Tuning a minibinder against a phosphopantetheinyl transferase

An arginine with another arginine on either side marked the binding site on the target, the 4'-phosphopantetheinyl transferase N-terminal domain-containing protein from Pseudidiomarina. Every structure here, and every gain, loss or tie, was an estimate from computation rather than a measurement.

Target sequence: MMTFTTDLQTLLPQLSPWLSETEAAHALTYQHPARQQQYQGGRALLRQLVCETHGYAPEQVHIRRQPNGAPLLQIAGVSWFCSISHTANAVAVAASPTQPLGIDIEQLKPRRRQDAIIKQYQNGFFVDIGPNDLEGFYQRWTLAEAVTKLEQGLLLKTLRRDPSNYLKKAEFQHQDHCLTCLYRP

Starting binder, 67 residues: DMEEAKDLYNFFLMKLDAFLDNAEKKINAKDYAKEFKKFLKKYGSYLSDFDIWQAKQIIEYLEDLEK

This is the structural model for those sequences.
Amino acid sequence: MMTFTTDLQTLLPQLSPWLSETEAAHALTYQHPARQQQYQGGRALLRQLVCETHGYAPEQVHIRRQPNGAPLLQIAGVSWFCSISHTANAVAVAASPTQPLGIDIEQLKPRRRQDAIIKQYQNGFFVDIGPNDLEGFYQRWTLAEAVTKLEQGLLLKTLRRDPSNYLKKAEFQHQDHCLTCLYRP
Amino acid sequence: DMEEAKDLYNFFLMKLDAFLDNAEKKINAKDYAKEFKKFLKKYGSYLSDFDIWQAKQIIEYLEDLEK
Repeated sequence: MMTFTTDLQTLLPQLSPWLSETEAAHALTYQHPARQQQYQGGRALLRQLVCETHGYAPEQVHIRRQPNGAPLLQIAGVSWFCSISHTANAVAVAASPTQPLGIDIEQLKPRRRQDAIIKQYQNGFFVDIGPNDLEGFYQRWTLAEAVTKLEQGLLLKTLRRDPSNYLKKAEFQHQDHCLTCLYRP
Repeated sequence: DMEEAKDLYNFFLMKLDAFLDNAEKKINAKDYAKEFKKFLKKYGSYLSDFDIWQAKQIIEYLEDLEK
């Protein structure tokens, strides 16, 4: 199960009931308000998602931090798979009781180094993606990030691989954002 | 700027990958580790916890090449 917002600032006041006291305190350790909001939004939205979808009480949902900075989700004493991604004013979250997963959200925005990345990995993850292909770039980029999170790997190694094993996934574009959610069977 | 920070992080990853693939002496591992540390000092507060962790792993790897 997954959800997202592309307008975190508008949503965030409604999310405050889904943020634990510990999480509210931890958010203040980030230097920048935008980063604080992303932390708050990710944790609150994930708790809201699992509570509303499966009927858990908020106090049954514990979201901790792994050594690699990834979230660790425990619900009523049972470990769940989860992933959180954020970019600018957008946040995407996913959880599964049974399937490892990875999620990534990016704004469809031209980047200076986009074509250099495509050329560098033309024989890997950017096979069949031409220069100036904004949508194709973010399709492969969000997929690479999601694979990296799913496998707990390194993005550089993912980008060298054949993307064909991953192209049959939940992937969609929403307005000016690209989102990829990848589950391991 | 969070978007600039992400773009520069991806560029540093791409440069590192080219360095490791070619084993070129023109890109000194110690100098690259220093540049990556400077990047993290300036922009790290904008990055995700996962990106920061990956960057630290890369820096450690580069520094170990000197041993």

The binder's helix 1 ran past the target's R111 and R113 and along I117, Y121, W141 and L156. Helix 2 ended at target H32, while helix 3 lay against target T148, K149 and L154. Each mutant carried one or more swaps in the binder and was compared with the incumbent, the best design up to that point.

1. S48V was predicted to be tolerated, and the starting design remained the incumbent. The serine, in the loop before helix 3, had only grazed the target's R35 and H86. Valine packed against H86, but hydrogen bonds elsewhere were both made and broken, with no net benefit.

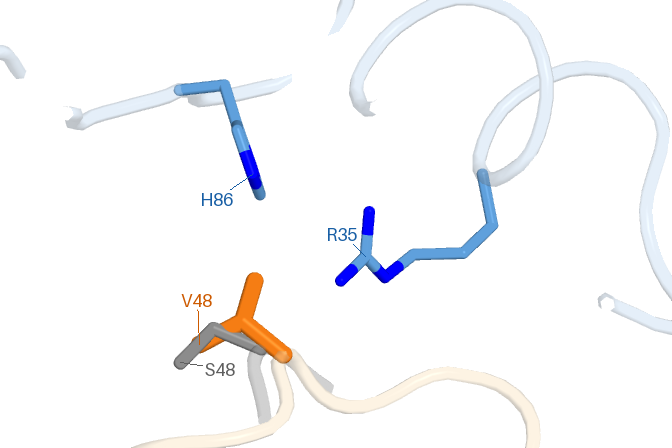
S48V beside target R35 and H86, with the old side chain gray, the new one orange and target residues blue. Throughout, dashed lines are the polar contacts of just the one model drawn; some don't hold up in repeat predictions, and the text doesn't count them.

2. M2E+M14L came out ahead in the prediction and became the incumbent. Near the start of helix 1, methionine had rested on target Q38, whereas glutamate hydrogen-bonded to it and to the backbone of target A88. L14 kept the methionine's contacts with target A116, I117 and Q120, and binder K6 gained a hydrogen bond to target T87. The added polar contacts may have helped, but this mutant could not separate the two swaps.

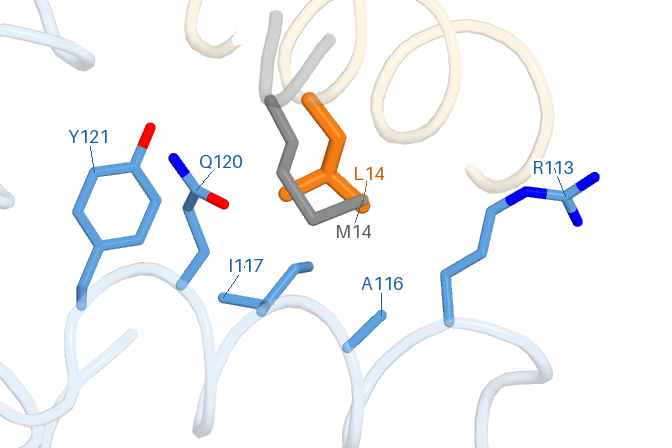
M14L with target R113, A116, I117, Q120 and Y121.

3. With D7N+N10Q+L13K, all in helix 1, the modelled interface deteriorated, and the swaps were dropped. The mutant could not be placed reliably on the target. In the incumbent, D7 had skirted the target's arginines, N10 had packed on target I117 and W141, and L13 on target L156. Putting a charged lysine against that leucine was a plausible cause, though not an isolated one.

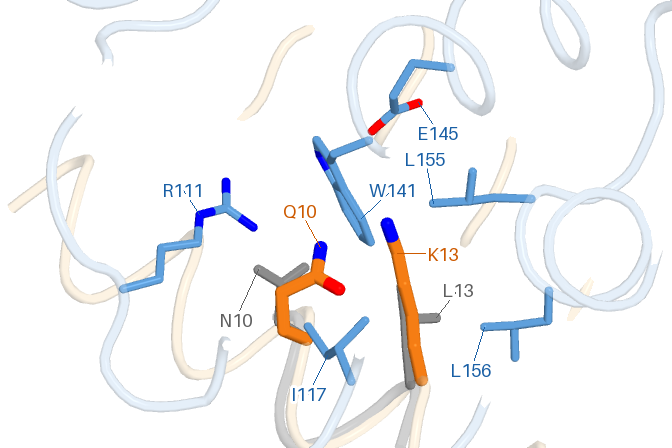
L13K and N10Q with target R111, I117, W141, E145, L155 and L156.

4. F11L made no real difference to the prediction and was not kept. Both side chains lay against target R113 from helix 1. The stem of an arginine offers a nonpolar surface, and apparently that did not require an aromatic partner.

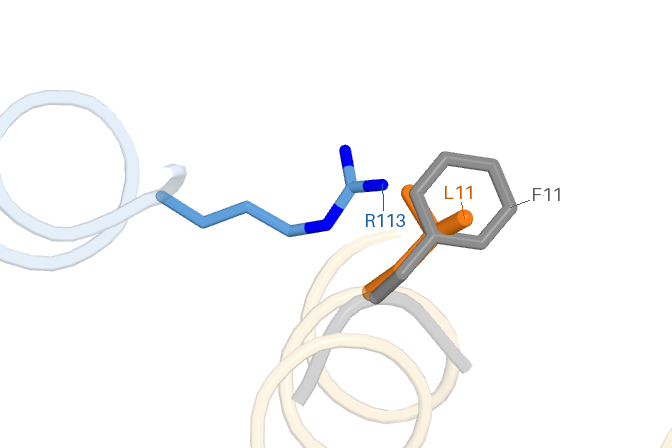
F11L next to target R113.

5. Q54L was predicted to be severely damaging and was discarded. From helix 3, the glutamine had packed on target L154 and hydrogen-bonded to the backbone of target L155. With leucine, no dependable binding arrangement emerged. Leucine is similar in size but its side chain cannot hydrogen-bond, so this single swap suggested that the target's backbone needed a polar partner here.

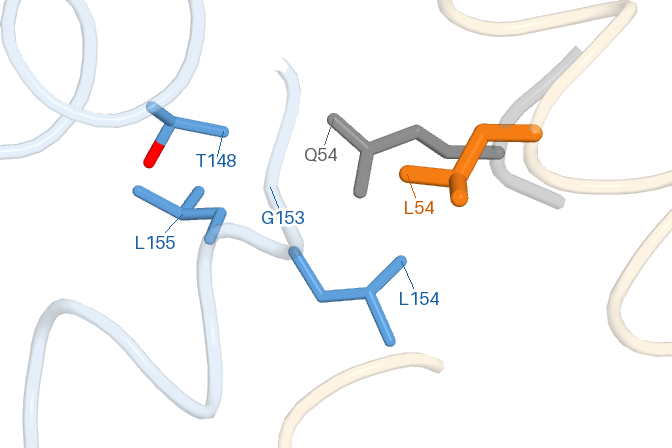
Q54L with target T148, G153, L154 and L155.

6. A18S left the prediction essentially level, so alanine stayed. Either residue merely brushed target Q120 from helix 1, and the added hydroxyl found no partner on the target.

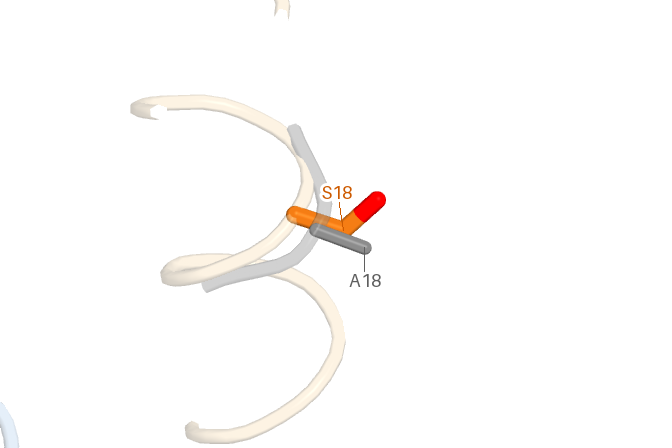
A18S, with no target residue near enough to be drawn.

7. N10L+D21K was expected neither to help nor to hurt, and the incumbent stood. Leucine packed on target I117 and W141, as asparagine had. Farther along helix 1, lysine gave up the aspartate's salt bridge to target R160 and simply lay against it. Binder E3 and D7 formed salt bridges with target R111, which may have offset that loss.

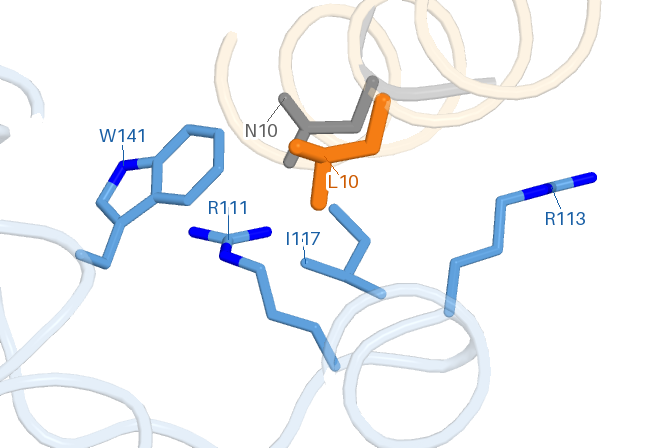
N10L with target R111, R113, I117 and W141.

8. D7Q+D21S was tolerated in the prediction but not adopted. Q7, like the aspartate, hardly reached target R111, R112 and R113. S21 lost the salt bridge to target R160 and made no lasting contact instead. That bridge had now been removed twice without evident cost, suggesting it was dispensable.

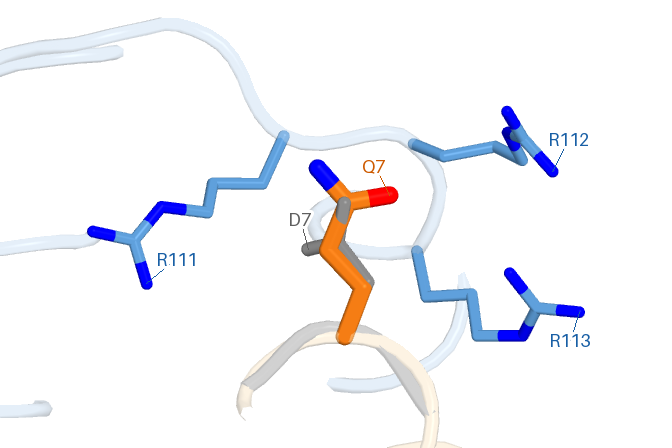
D7Q near target R111, R112 and R113.

9. L16F+F50S+W53M fell far behind in the prediction and was rejected. L16 in helix 1 had packed on target L156, while F50 and W53 in helix 3 had packed on target T148 and N68, respectively. The mutant yielded no trustworthy complex. Removing both rings probably stripped away much packing surface, although the bulkier F16 could also have interfered.

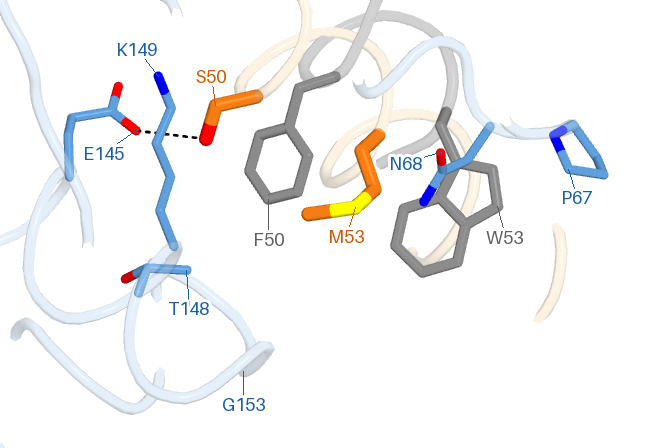
F50S and W53M with target P67, N68, E145, T148, K149 and G153.

10. For E3M+Y46F+L47M the predicted result was a tie, and the incumbent held. M3 replaced a salt bridge to target K109 with packing, and binder E2 lost its hydrogen bond to target Q38. F46, in helix 2, still rested on target H32, so the tyrosine hydroxyl seemed unnecessary. The loop residue M47 kept the hydrogen bond to target R35, which came from the binder's backbone.

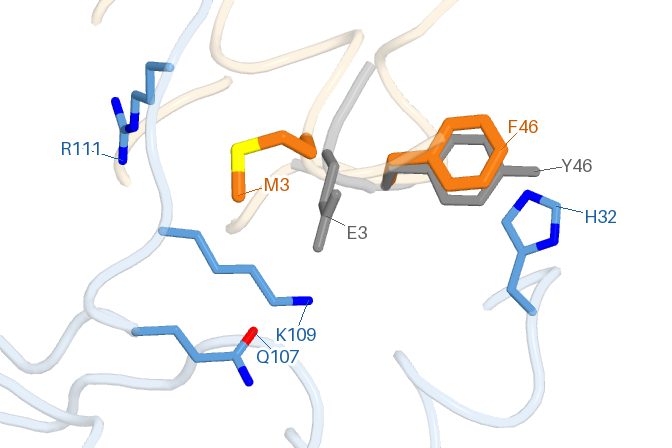
E3M and Y46F with target H32, Q107, K109 and R111.

11. L14M had a neutral predicted effect, and leucine was retained. The restored methionine covered the same target residues, A116, I117 and Q120, and added a hydrogen bond from its backbone to Q120. Since either hydrophobic side chain served, the gain in mutant 2 probably owed more to M2E.

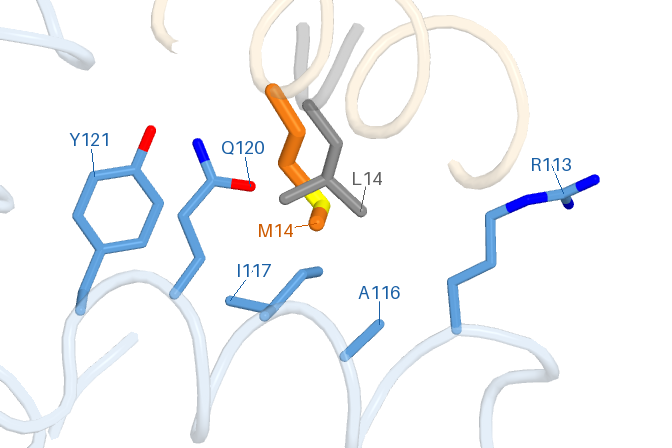
L14M with target R113, A116, I117, Q120 and Y121.

12. N10L+L47E+W53L was expected to hurt badly and was set aside. No reliable placement was found, so only the old contacts could be read: N10 on target I117 and W141, the L47 backbone on target R35, and W53 on target N68. N10L had been tolerated in mutant 7, which shifted suspicion to the other swaps. W53 had also been replaced in mutant 9, but the new charge at position 47 remained a possible cause.

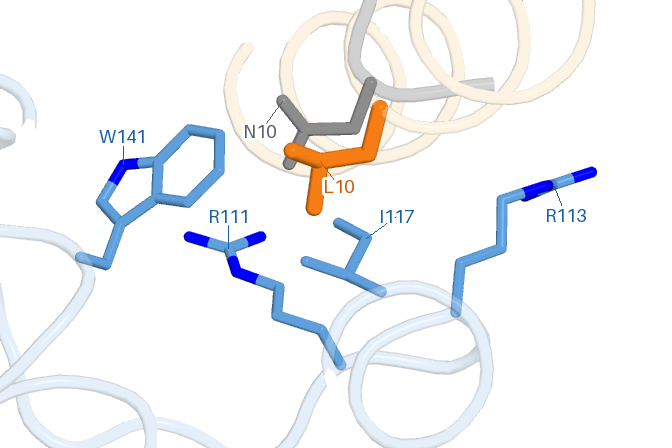
N10L with target R111, R113, I117 and W141.

13. With N10D+F11Y+D17T the modelled interface improved, and all three helix 1 swaps entered the incumbent. D10 traded the asparagine's packing on target W141 for a salt bridge to target R111 and packing on R113, while still touching I117. Y11 lay on target R113 as phenylalanine had, and binder D7 gained a salt bridge to that arginine. T17 kept a hydrogen bond to target Y121 and packed on Y121 and Q120, but lost the aspartate's other contacts, including a salt bridge to R160. Binder E2 also lost its hydrogen bonds. Better charge pairing with the arginines was a reasonable explanation, though no swap was tested alone.

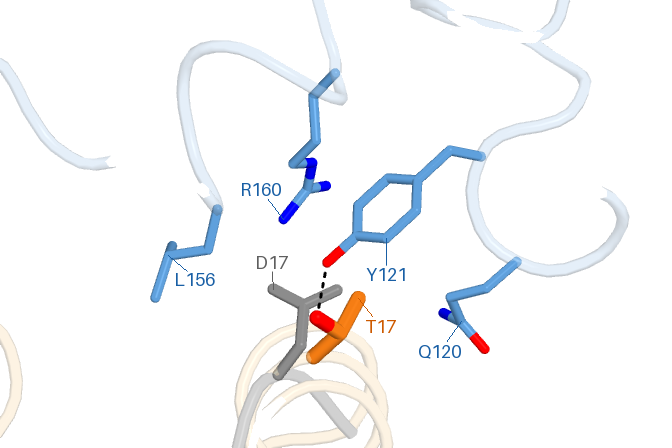
D17T with target Q120, Y121, L156 and R160.

14. E2D+L13Q came out behind in the prediction and was not carried forward. E2 had by now only grazed target A88, and the shorter aspartate made no steady contact. L13 had packed on target W141 and L156, whereas glutamine only skimmed Y121, L155 and L156. Some helix 3 packing was lost as well. Together with mutant 3, this suggested that position 13 needed a hydrophobic side chain, although both tests included other swaps.

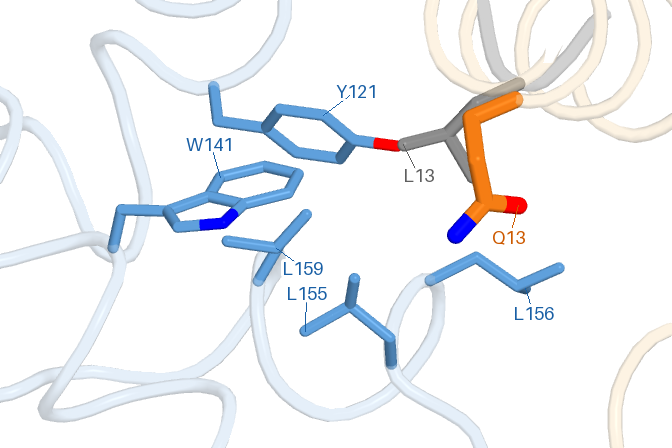
L13Q with target Y121, W141, L155, L156 and L159.

15. L16I was predicted to be strongly advantageous and became the incumbent. Leucine had packed on target L156 from helix 1, yet isoleucine scarcely touched it, so the contacts did not explain the gain. Branching nearer the backbone might have altered how the binder's helices settled, but that was conjecture.

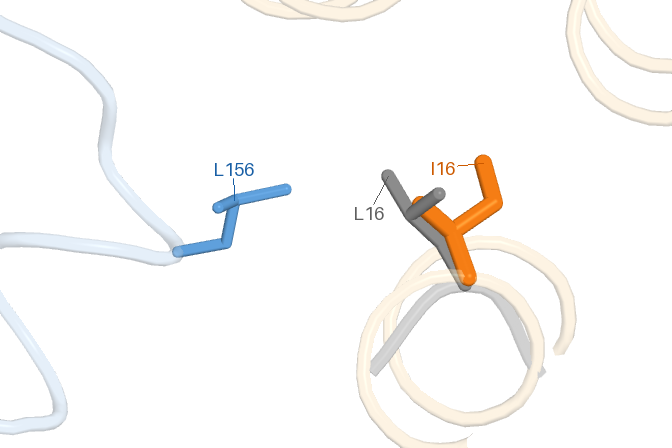
L16I beside target L156.

The best design overall was mutant 15, carrying M2E+N10D+F11Y+M14L+L16I+D17T. It came out far ahead of the start in the prediction, with a confidently modelled interface.

Final binder: DEEEAKDLYDYFLLKITAFLDNAEKKINAKDYAKEFKKFLKKYGSYLSDFDIWQAKQIIEYLEDLEK

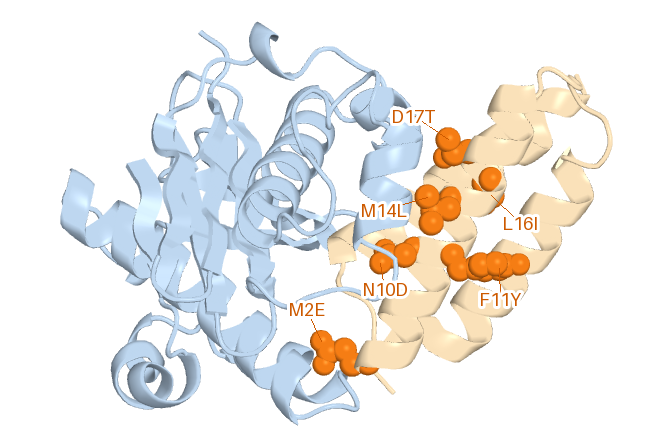
The whole final complex, with the target pale blue, the binder pale orange and side chains that differ from the start as orange spheres.

On helix 1, the predictions favored aspartates at binder positions 7 and 10 facing the target's R111 to R113, although neutral residues had been tolerated at both in an earlier incumbent. They favored hydrophobic side chains at 13, against target W141 and L156, and at 14, against target A116 and I117. The best design also had a threonine at 17 to hydrogen-bond with target Y121, and isoleucine was strongly preferred to leucine at 16.

On helix 3, the clearest predicted need was the binder's Q54, hydrogen-bonded to the backbone of target G153 and L155. The binder's aromatic F50 and W53, over target T148 and K149, also appeared worth keeping. Positions 3, 11, 18, 21, 46 and 48 accepted the alternatives tried. The changes to avoid, by these predictions, were leucine at 54 and, less certainly, a polar or charged residue at 13 or smaller side chains at 50 and 53.